# Design review: antibody Fv variants against CutA1

The target was the CutA1 divalent ion tolerance protein from Desulfovibrionaceae.

Target sequence: MSVTLVYITAGDAQEAREIGAELVMRHLAACVNIFDKMESMYWWEGEIKTASEVVLIAKTSPELVGKLTEAVKNLHSYDCPCVVALESKEGNEEFFKWVHSHTS

Starting Fv, numbered sequentially along each chain: VH: EVQLVQSGAEVKKPGSSVKVSCKASGGSSRVILLSWVRQAPGQGLEWMGVIRADVGPTNYAQKFQGRVTITADESTSTAYMELSSLRSEDTAVYYCARRALFSYALAYWGQGTLVTVSS VL: NFMLTQPHSVSESPGKTVTISCTRSSGSIGDRKVQWYQQRPGSAPTTVIYEDDQRPSGVPDRFSGSIDSSSNSASLTISGLKTEDEADYYCQSPLNAGNRLVFGGGTKLTVL

The two are predicted to dock like this:
Amino acid sequence: MSVTLVYITAGDAQEAREIGAELVMRHLAACVNIFDKMESMYWWEGEIKTASEVVLIAKTSPELVGKLTEAVKNLHSYDCPCVVALESKEGNEEFFKWVHSHTS
Amino acid sequence: EVQLVQSGAEVKKPGSSVKVSCKASGGSSRVILLSWVRQAPGQGLEWMGVIRADVGPTNYAQKFQGRVTITADESTSTAYMELSSLRSEDTAVYYCARRALFSYALAYWGQGTLVTVSS
Amino acid sequence: NFMLTQPHSVSESPGKTVTISCTRSSGSIGDRKVQWYQQRPGSAPTTVIYEDDQRPSGVPDRFSGSIDSSSNSASLTISGLKTEDEADYYCQSPLNAGNRLVFGGGTKLTVL
């Protein structure tokens, strides 16, 4: 039994909250963490751009990553949103059980 | 660079339908997150709806719910907006606009399609 | 849901500075990022400011955007005003889930 962390970025905190709330309400994630005040740096059209963004980390069961990704893309205002899954190896088994019980 | 090219102007009778196309080319030419916006003569911009072509769902402004259908064909990089039960107040320029890859901007706009509804 | 309200028109002389406001009706202006579009007669809109204060490549630095929490508004400021800046300007925000958008009513800028 493992838990997948899904790293998601959004352009503002309200979008992150709306995505997070929807993922939890649909049981596509057991919980989400929202980290405001993130600065991005990236190459775009031959320049280094900066942006103020928000990080959302969703905790879900591995089998739901596909559906979670589709839901995020439907809700997200970016054309190419960052949605990246990270598999866990080990952790607190009681927390893992809790995640699976809320993503069934 | 991405370019959006729309179908030509149309003159329609009340009660009919119109289907406007929007073809993406150049740069990243995929039609993924695309909105339709209209502008009646002398009026402001009015958002009609959006499609995310890669996953399929659409959302429409409530004003147009039931009359508008937005679709996309990824094989041809073309999106479509169909508006039915046309009225004279639907006379407007209809724009397609694509969201930027990593921002909230409507970064790329089509040239606009004039639809005139008259008897 | 919320509305964005802009003045109907503004005017100013070449070389001067103009500010166009965009006031949010409910909730905080800072909750969603604000975009600004320029539309010249007969043309499609183009982006002049995105995500509150960012300029696309090719937009002169005399265009700037800002947010004022106390008046619950965004502003587009154009300094060193040129006759080519005469256009309609629209603010825009993402609304809520589902990629919905809201536009302000638009502001006609006249350069006299």

All structures and binding effects here were predicted by a model, and experiments might show something different.

## 1. Heavy-chain P to Y at position 57

The first substitution fell in CDR-H2, where heavy-chain P57 rested against target N74. It was predicted to be helpful, and the variant became the reference. The tyrosine lay against the same asparagine, while heavy-chain V31 replaced heavy-chain I32 against target D79. A broader side chain or a less constrained backbone may have suited this spot, though the contacts did not settle which.

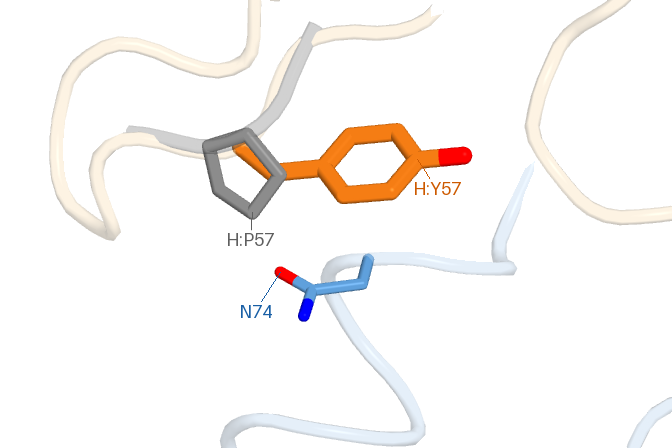
Heavy-chain P to Y at position 57 is shown with target N74, with the old side chain in gray, the new one in orange and the target in blue. These views use one predicted model apiece and draw its polar contacts as dashes; the text goes by what most predictions agree on, which may be fewer bonds.

## 2. Light-chain G to L at position 98

In CDR-L3, light-chain G98 only grazed target N74 and L75. With leucine there, the variant was inferior by the score and was set aside. The new side chain did settle against target L75, but heavy-chain V31 lost its contact with target D79. The loop may have needed glycine's backbone freedom more than an added hydrophobic contact.

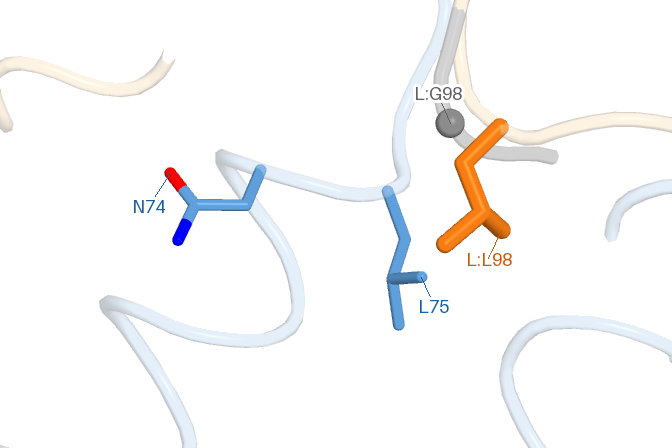
Light-chain G to L at position 98 is shown with target N74 and L75.

## 3. Heavy-chain R to L at position 52

Heavy-chain R52, in CDR-H2, lay against target K73 and hydrogen-bonded to the backbone of target K73, H76, Y78 and D79. Leucine was predicted to be very harmful, so arginine stayed. The variant could not be placed reliably on the target. Arginine's guanidinium group can donate hydrogen bonds to several backbone carbonyls at once, whereas leucine's side chain donates none, so the substitution probably removed an anchor.

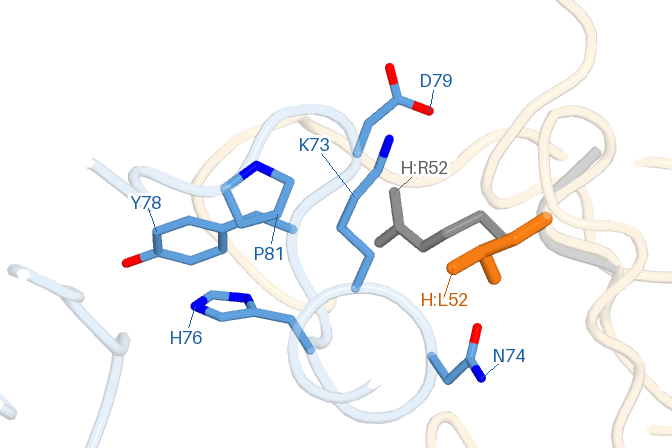
Heavy-chain R to L at position 52 is overlaid on the reference pose, with target K73, H76, Y78 and D79.

## 4. Light-chain K to Y at position 33

Light-chain K33, in CDR-L1, hydrogen-bonded to the backbone of target G11 and S52, and its own backbone bonded to target D12. Tyrosine was expected to hurt binding severely and was not kept. No dependable binding geometry emerged. A rigid aromatic ring probably could not reproduce the way lysine's flexible chain delivered an amino group to the target backbone.

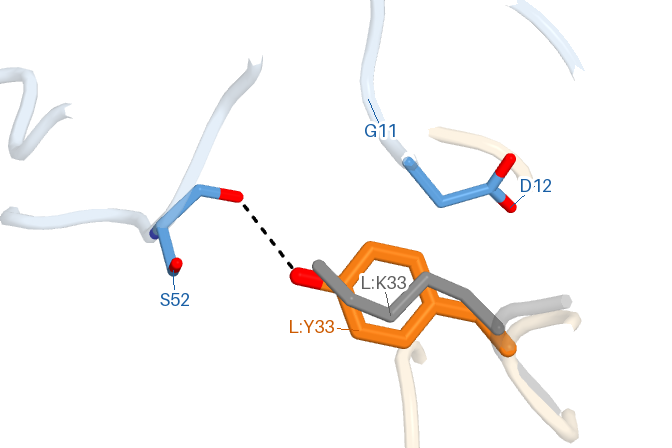
Light-chain K to Y at position 33 is shown with target G11, D12 and S52.

## 5. Light-chain R to N at position 55

Light-chain R55, in CDR-L2, had only a glancing contact with target K49. Asparagine was predicted to be harmless but brought no advantage, and the reference stood. It remained just as marginal to target K49, while heavy-chain I32 took over from heavy-chain V31 against target D79. The position seemed too peripheral for its charge to matter.

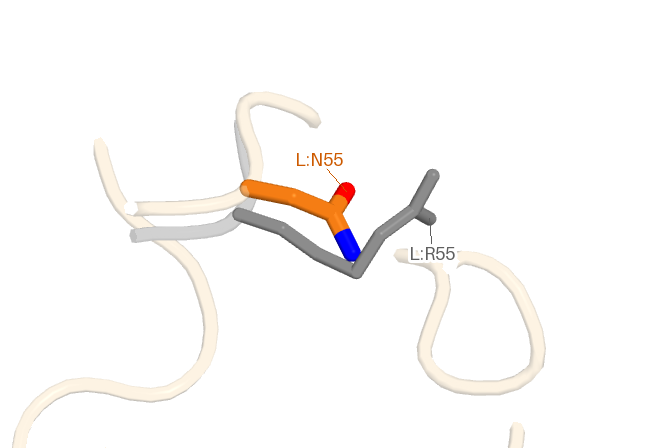
Light-chain R to N at position 55 is shown with no target residue close enough to draw.

## 6. Heavy-chain Y to K at position 104

Heavy-chain Y104, in CDR-H3, nestled among target G11, D12, E15, S77 and Y78, hydrogen-bonding to E15 and to the backbone of G11 and D12. The lysine variant was far inferior by the score and was dropped. Its position on the target was too uncertain for contacts to be read. Despite the acidic residues nearby, lysine itself may have been unwelcome, since its charge could have been partly buried or crowded by light-chain R32 and K33, which engaged the same patch.

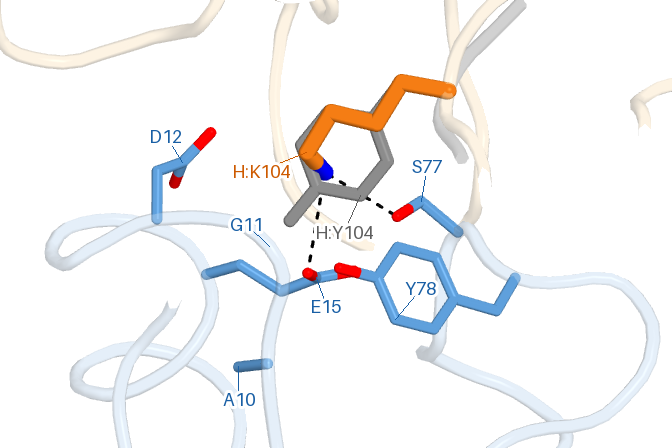
Heavy-chain Y to K at position 104 is shown with target G11, D12, E15, S77 and Y78.

## 7. Heavy-chain R to P at position 52

Proline replaced heavy-chain R52, the CDR-H2 residue bonded to the backbone of target K73, H76, Y78 and D79. This substitution was predicted to be highly harmful, and the reference was unchanged. As with leucine, no trustworthy complex was obtained. Loss of the hydrogen bonds was again the likely cause, and proline may also have distorted the local backbone.

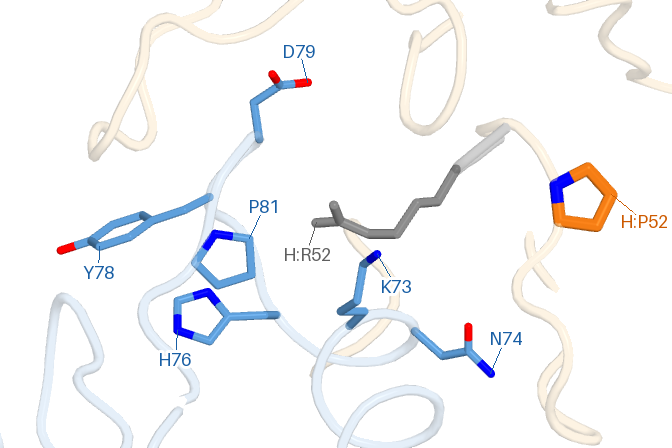
Heavy-chain R to P at position 52 is overlaid on the reference pose, with target K73, H76, Y78 and D79.

## 8. Heavy-chain V to T at position 55

Heavy-chain V55, in CDR-H2, leaned on E70 in a target helix. Threonine was expected to help, and it joined heavy-chain Y57 in the new reference. It kept the E70 contact and added a hydrogen bond to target N74, although heavy-chain R52 lost its bond to the backbone of target H76. Threonine has nearly valine's shape with a hydroxyl in place of a methyl, which probably suited this polar helix face.

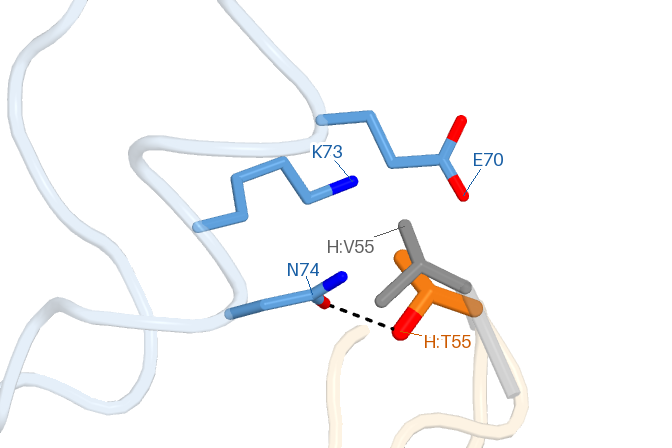
Heavy-chain V to T at position 55 is shown with target E70, K73 and N74.

## 9. Light-chain A to D at position 97

Light-chain A97, in CDR-L3, sat against target E18 and hydrogen-bonded to it through its own backbone. By the score, aspartate was inferior, so alanine remained. The hydrogen bond disappeared and little contact with E18 was left, though light-chain K33 gained packing against target D12. Repulsion between the aspartate and glutamate carboxylates was the likely explanation.

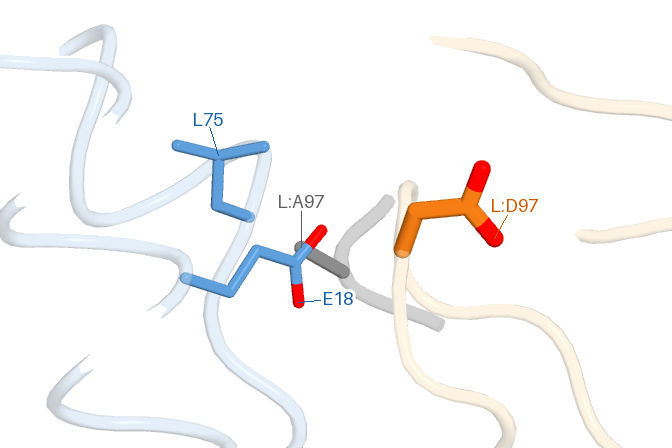
Light-chain A to D at position 97 is shown with target E18 and L75.

## 10. Heavy-chain L to R at position 101

In CDR-H3, heavy-chain L101 pressed against target W44, D79 and C80 and shared a backbone-to-backbone hydrogen bond with C80. Arginine was expected neither to help nor to hurt, and it was not adopted. It preserved the bond and packing at target C80 but lost the other contacts. Elsewhere, heavy-chain I32 met target D79 and light-chain K33 settled against target D12. The backbone pairing may have mattered more here than the side chain.

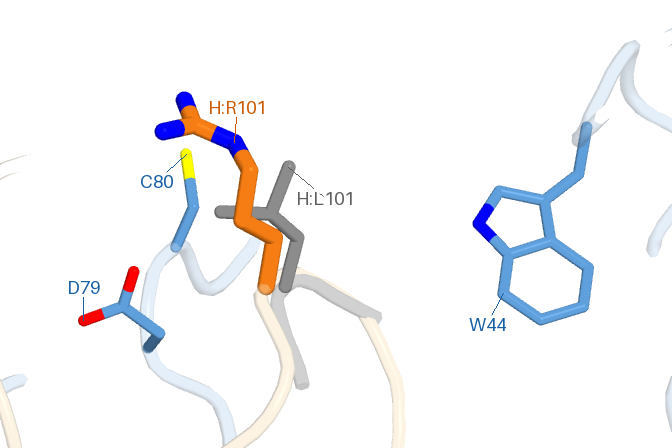
Heavy-chain L to R at position 101 is shown with target W44, D79 and C80.

## 11. Light-chain D to N at position 31

Light-chain D31, in CDR-L1, lightly brushed target D12 and Q14. The asparagine variant was about level by the score and was not carried forward. Its contacts were equally faint. Removing a negative charge near target D12 could in principle have eased repulsion, but the residues were probably too loosely associated for that to count.

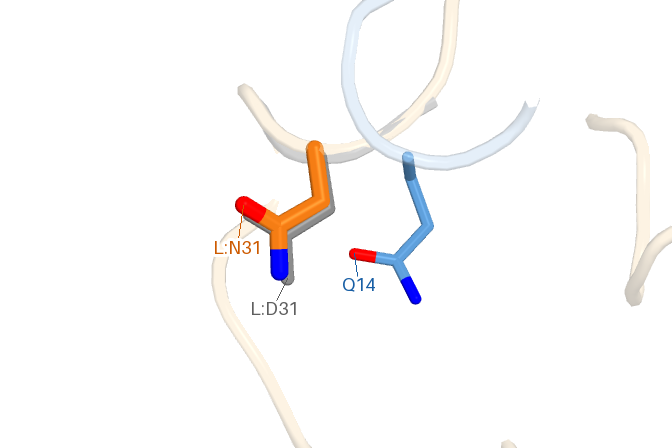
Light-chain D to N at position 31 is shown with target Q14.

## 12. Heavy-chain S to N at position 29

Heavy-chain S29, in CDR-H1, scarcely reached target D79. The change to asparagine was predicted to be harmless, with no gain to justify a new reference. The asparagine made no consistent target contact, while heavy-chain I32 came to rest against target D79. Position 29 appeared to contribute little with either side chain.

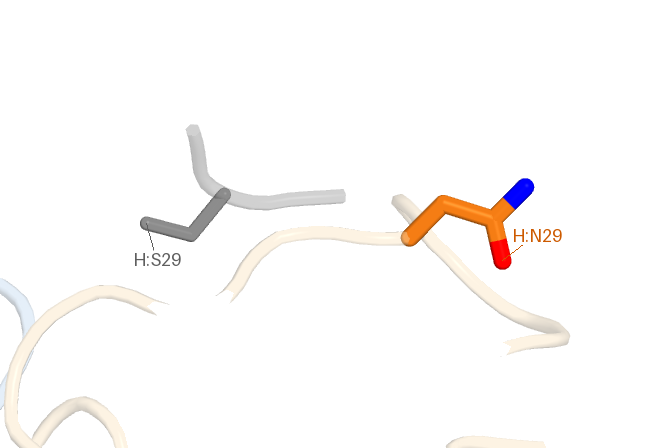
Heavy-chain S to N at position 29 is shown with the old binder overlaid on the new pose and no target residue close enough to draw.

## 13. Heavy-chain I to G at position 32

Heavy-chain I32, also in CDR-H1, made only slight contact with target D79 in the reference. The glycine variant was superior by the score and became the reference. Glycine itself hardly touched the target, but heavy-chain R30 formed a salt bridge with target D79, and heavy-chain R52 regained its bond to the backbone of target H76. Removing a bulky, branched side chain may have let the loop bring a better partner to the aspartate.

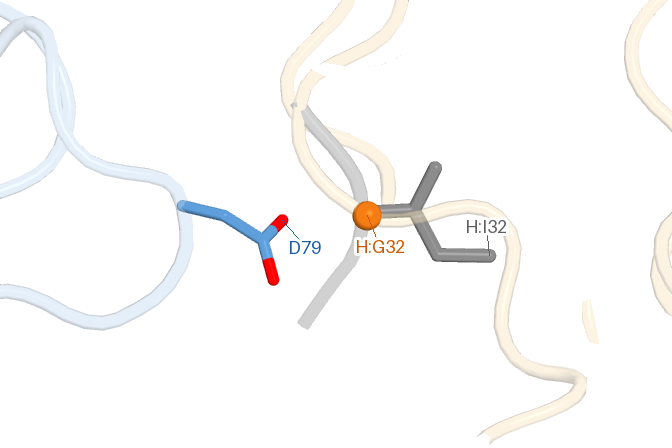
Heavy-chain I to G at position 32 is shown with target D79.

## 14. Heavy-chain Y to S at position 104

Serine replaced heavy-chain Y104, the CDR-H3 residue that hydrogen-bonded to target G11, D12 and E15 and also lay against target S77 and Y78. The substitution was predicted to be roughly neutral, and tyrosine was retained. Serine only skimmed S77 and Y78. Also lost were the light-chain R32 salt bridge to target E15, the light-chain K33 bond to target G11 and the heavy-chain R52 bond to target H76.

The contacts did not explain why these losses cost so little. The result did suggest that the earlier lysine variant suffered more from introducing lysine than from removing tyrosine.

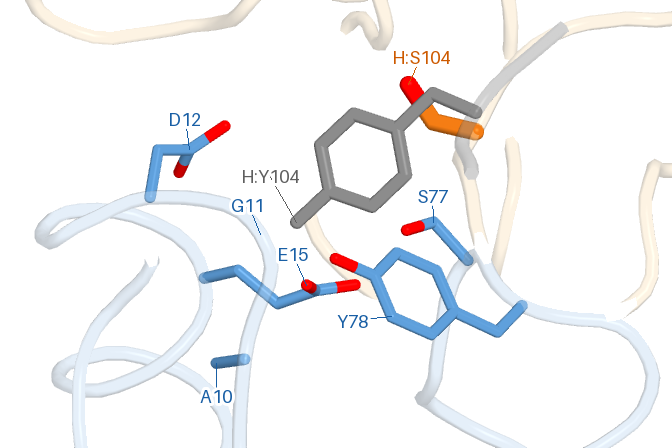
Heavy-chain Y to S at position 104 is shown with target G11, D12, E15, S77 and Y78.

## 15. Heavy-chain A to G at position 100

Heavy-chain A100, in CDR-H3, formed a backbone-to-backbone hydrogen bond with target D79. Glycine left the score about where it was, and the reference kept alanine. The bond persisted, and light-chain Y50 gained a hydrogen bond to target K49. Because position 100 engaged the target through its main chain, the methyl group was probably dispensable.

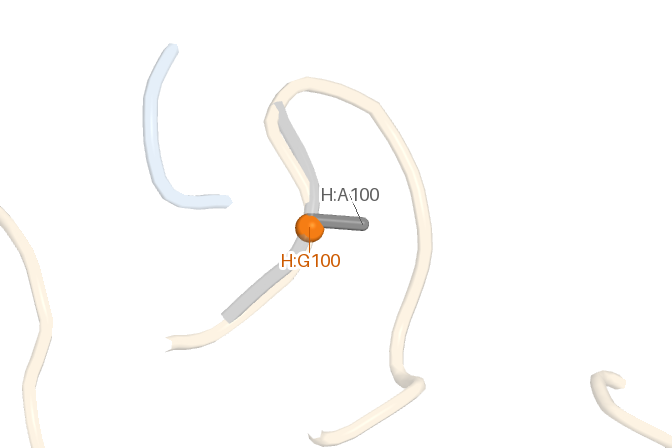
Heavy-chain A to G at position 100 is shown with no target residue close enough to draw.

## 16. Heavy-chain R to E at position 52

This substitution reversed the charge of heavy-chain R52, which rested on target K73 and bonded to the backbone of target K73, H76, Y78 and D79. Glutamate was expected to hurt and was rejected. It still lay against K73, but the hydrogen bonds were gone and its carboxylate sat close to that of target D79. The missing donors probably drove the loss, perhaps compounded by repulsion.

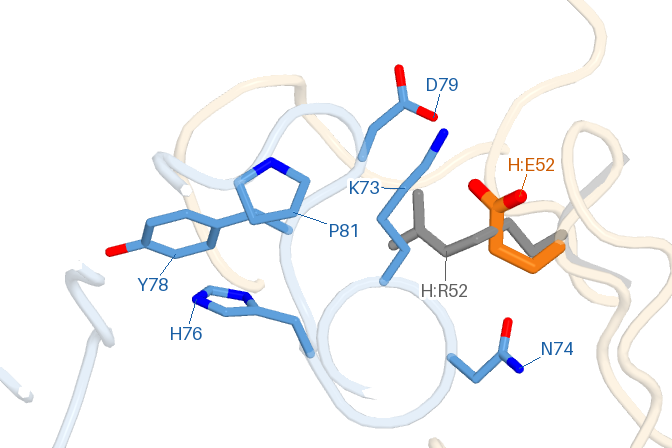
Heavy-chain R to E at position 52 is shown with target K73, H76, Y78 and D79.

## 17. Heavy-chain R to Y at position 52

Tyrosine was placed at the same CDR-H2 site, where heavy-chain R52 gripped the target backbone between K73 and D79. It was predicted to be harmful, and arginine stayed. Only the packing against target K73 survived, suggesting that a hydroxyl could not stand in for guanidinium. Tyrosine and glutamate cost less than leucine and proline had, possibly because they are more polar, though they were also tested in a later reference.

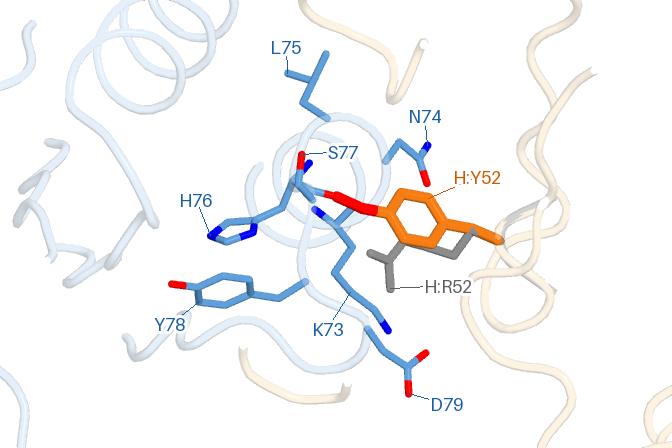
Heavy-chain R to Y at position 52 is shown with target K73, H76, Y78 and D79.

## The final design and what the predictions favored

The best design was variant 13, which carried three heavy-chain substitutions: P to Y at position 57, V to T at position 55 and I to G at position 32. It was far superior to the start by the score, and its interface was predicted with confidence.

Final Fv: VH: EVQLVQSGAEVKKPGSSVKVSCKASGGSSRVGLLSWVRQAPGQGLEWMGVIRADTGYTNYAQKFQGRVTITADESTSTAYMELSSLRSEDTAVYYCARRALFSYALAYWGQGTLVTVSS VL: NFMLTQPHSVSESPGKTVTISCTRSSGSIGDRKVQWYQQRPGSAPTTVIYEDDQRPSGVPDRFSGSIDSSSNSASLTISGLKTEDEADYYCQSPLNAGNRLVFGGGTKLTVL

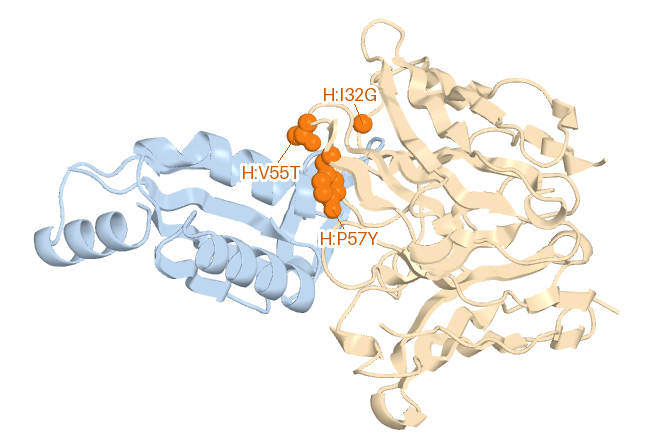
The whole final complex is shown with the target in pale blue, the binder in pale orange and the side chains that differ from the start as orange spheres.

The predictions favored a binder that supplied hydrogen bonds and positive charge to the target stretch from K73 to C80. Arginine at heavy-chain position 52 was superior to every replacement tried. Heavy-chain R30 and R98 formed salt bridges with target D79, and heavy-chain D54 paired with target K73, though none of these was substituted. Heavy-chain positions 100 and 101 bonded to the target through their backbones and tolerated the side-chain changes tested.

Around that core, the predictions favored tyrosine at heavy-chain position 57 and a small hydroxyl-bearing residue at 55, both beside target N74, along with glycine at heavy-chain position 32. On the light chain, they favored lysine at position 33 to reach the backbone of target G11 and S52. Substitutions at the fringe, at heavy-chain position 29 and light-chain positions 31 and 55, made little difference.

The predictions argued against replacing heavy-chain R52, and against tyrosine at light-chain position 33, an acid at light-chain 97 beside target E18, leucine's bulk at light-chain 98, and lysine at heavy-chain 104, where either tyrosine or serine served.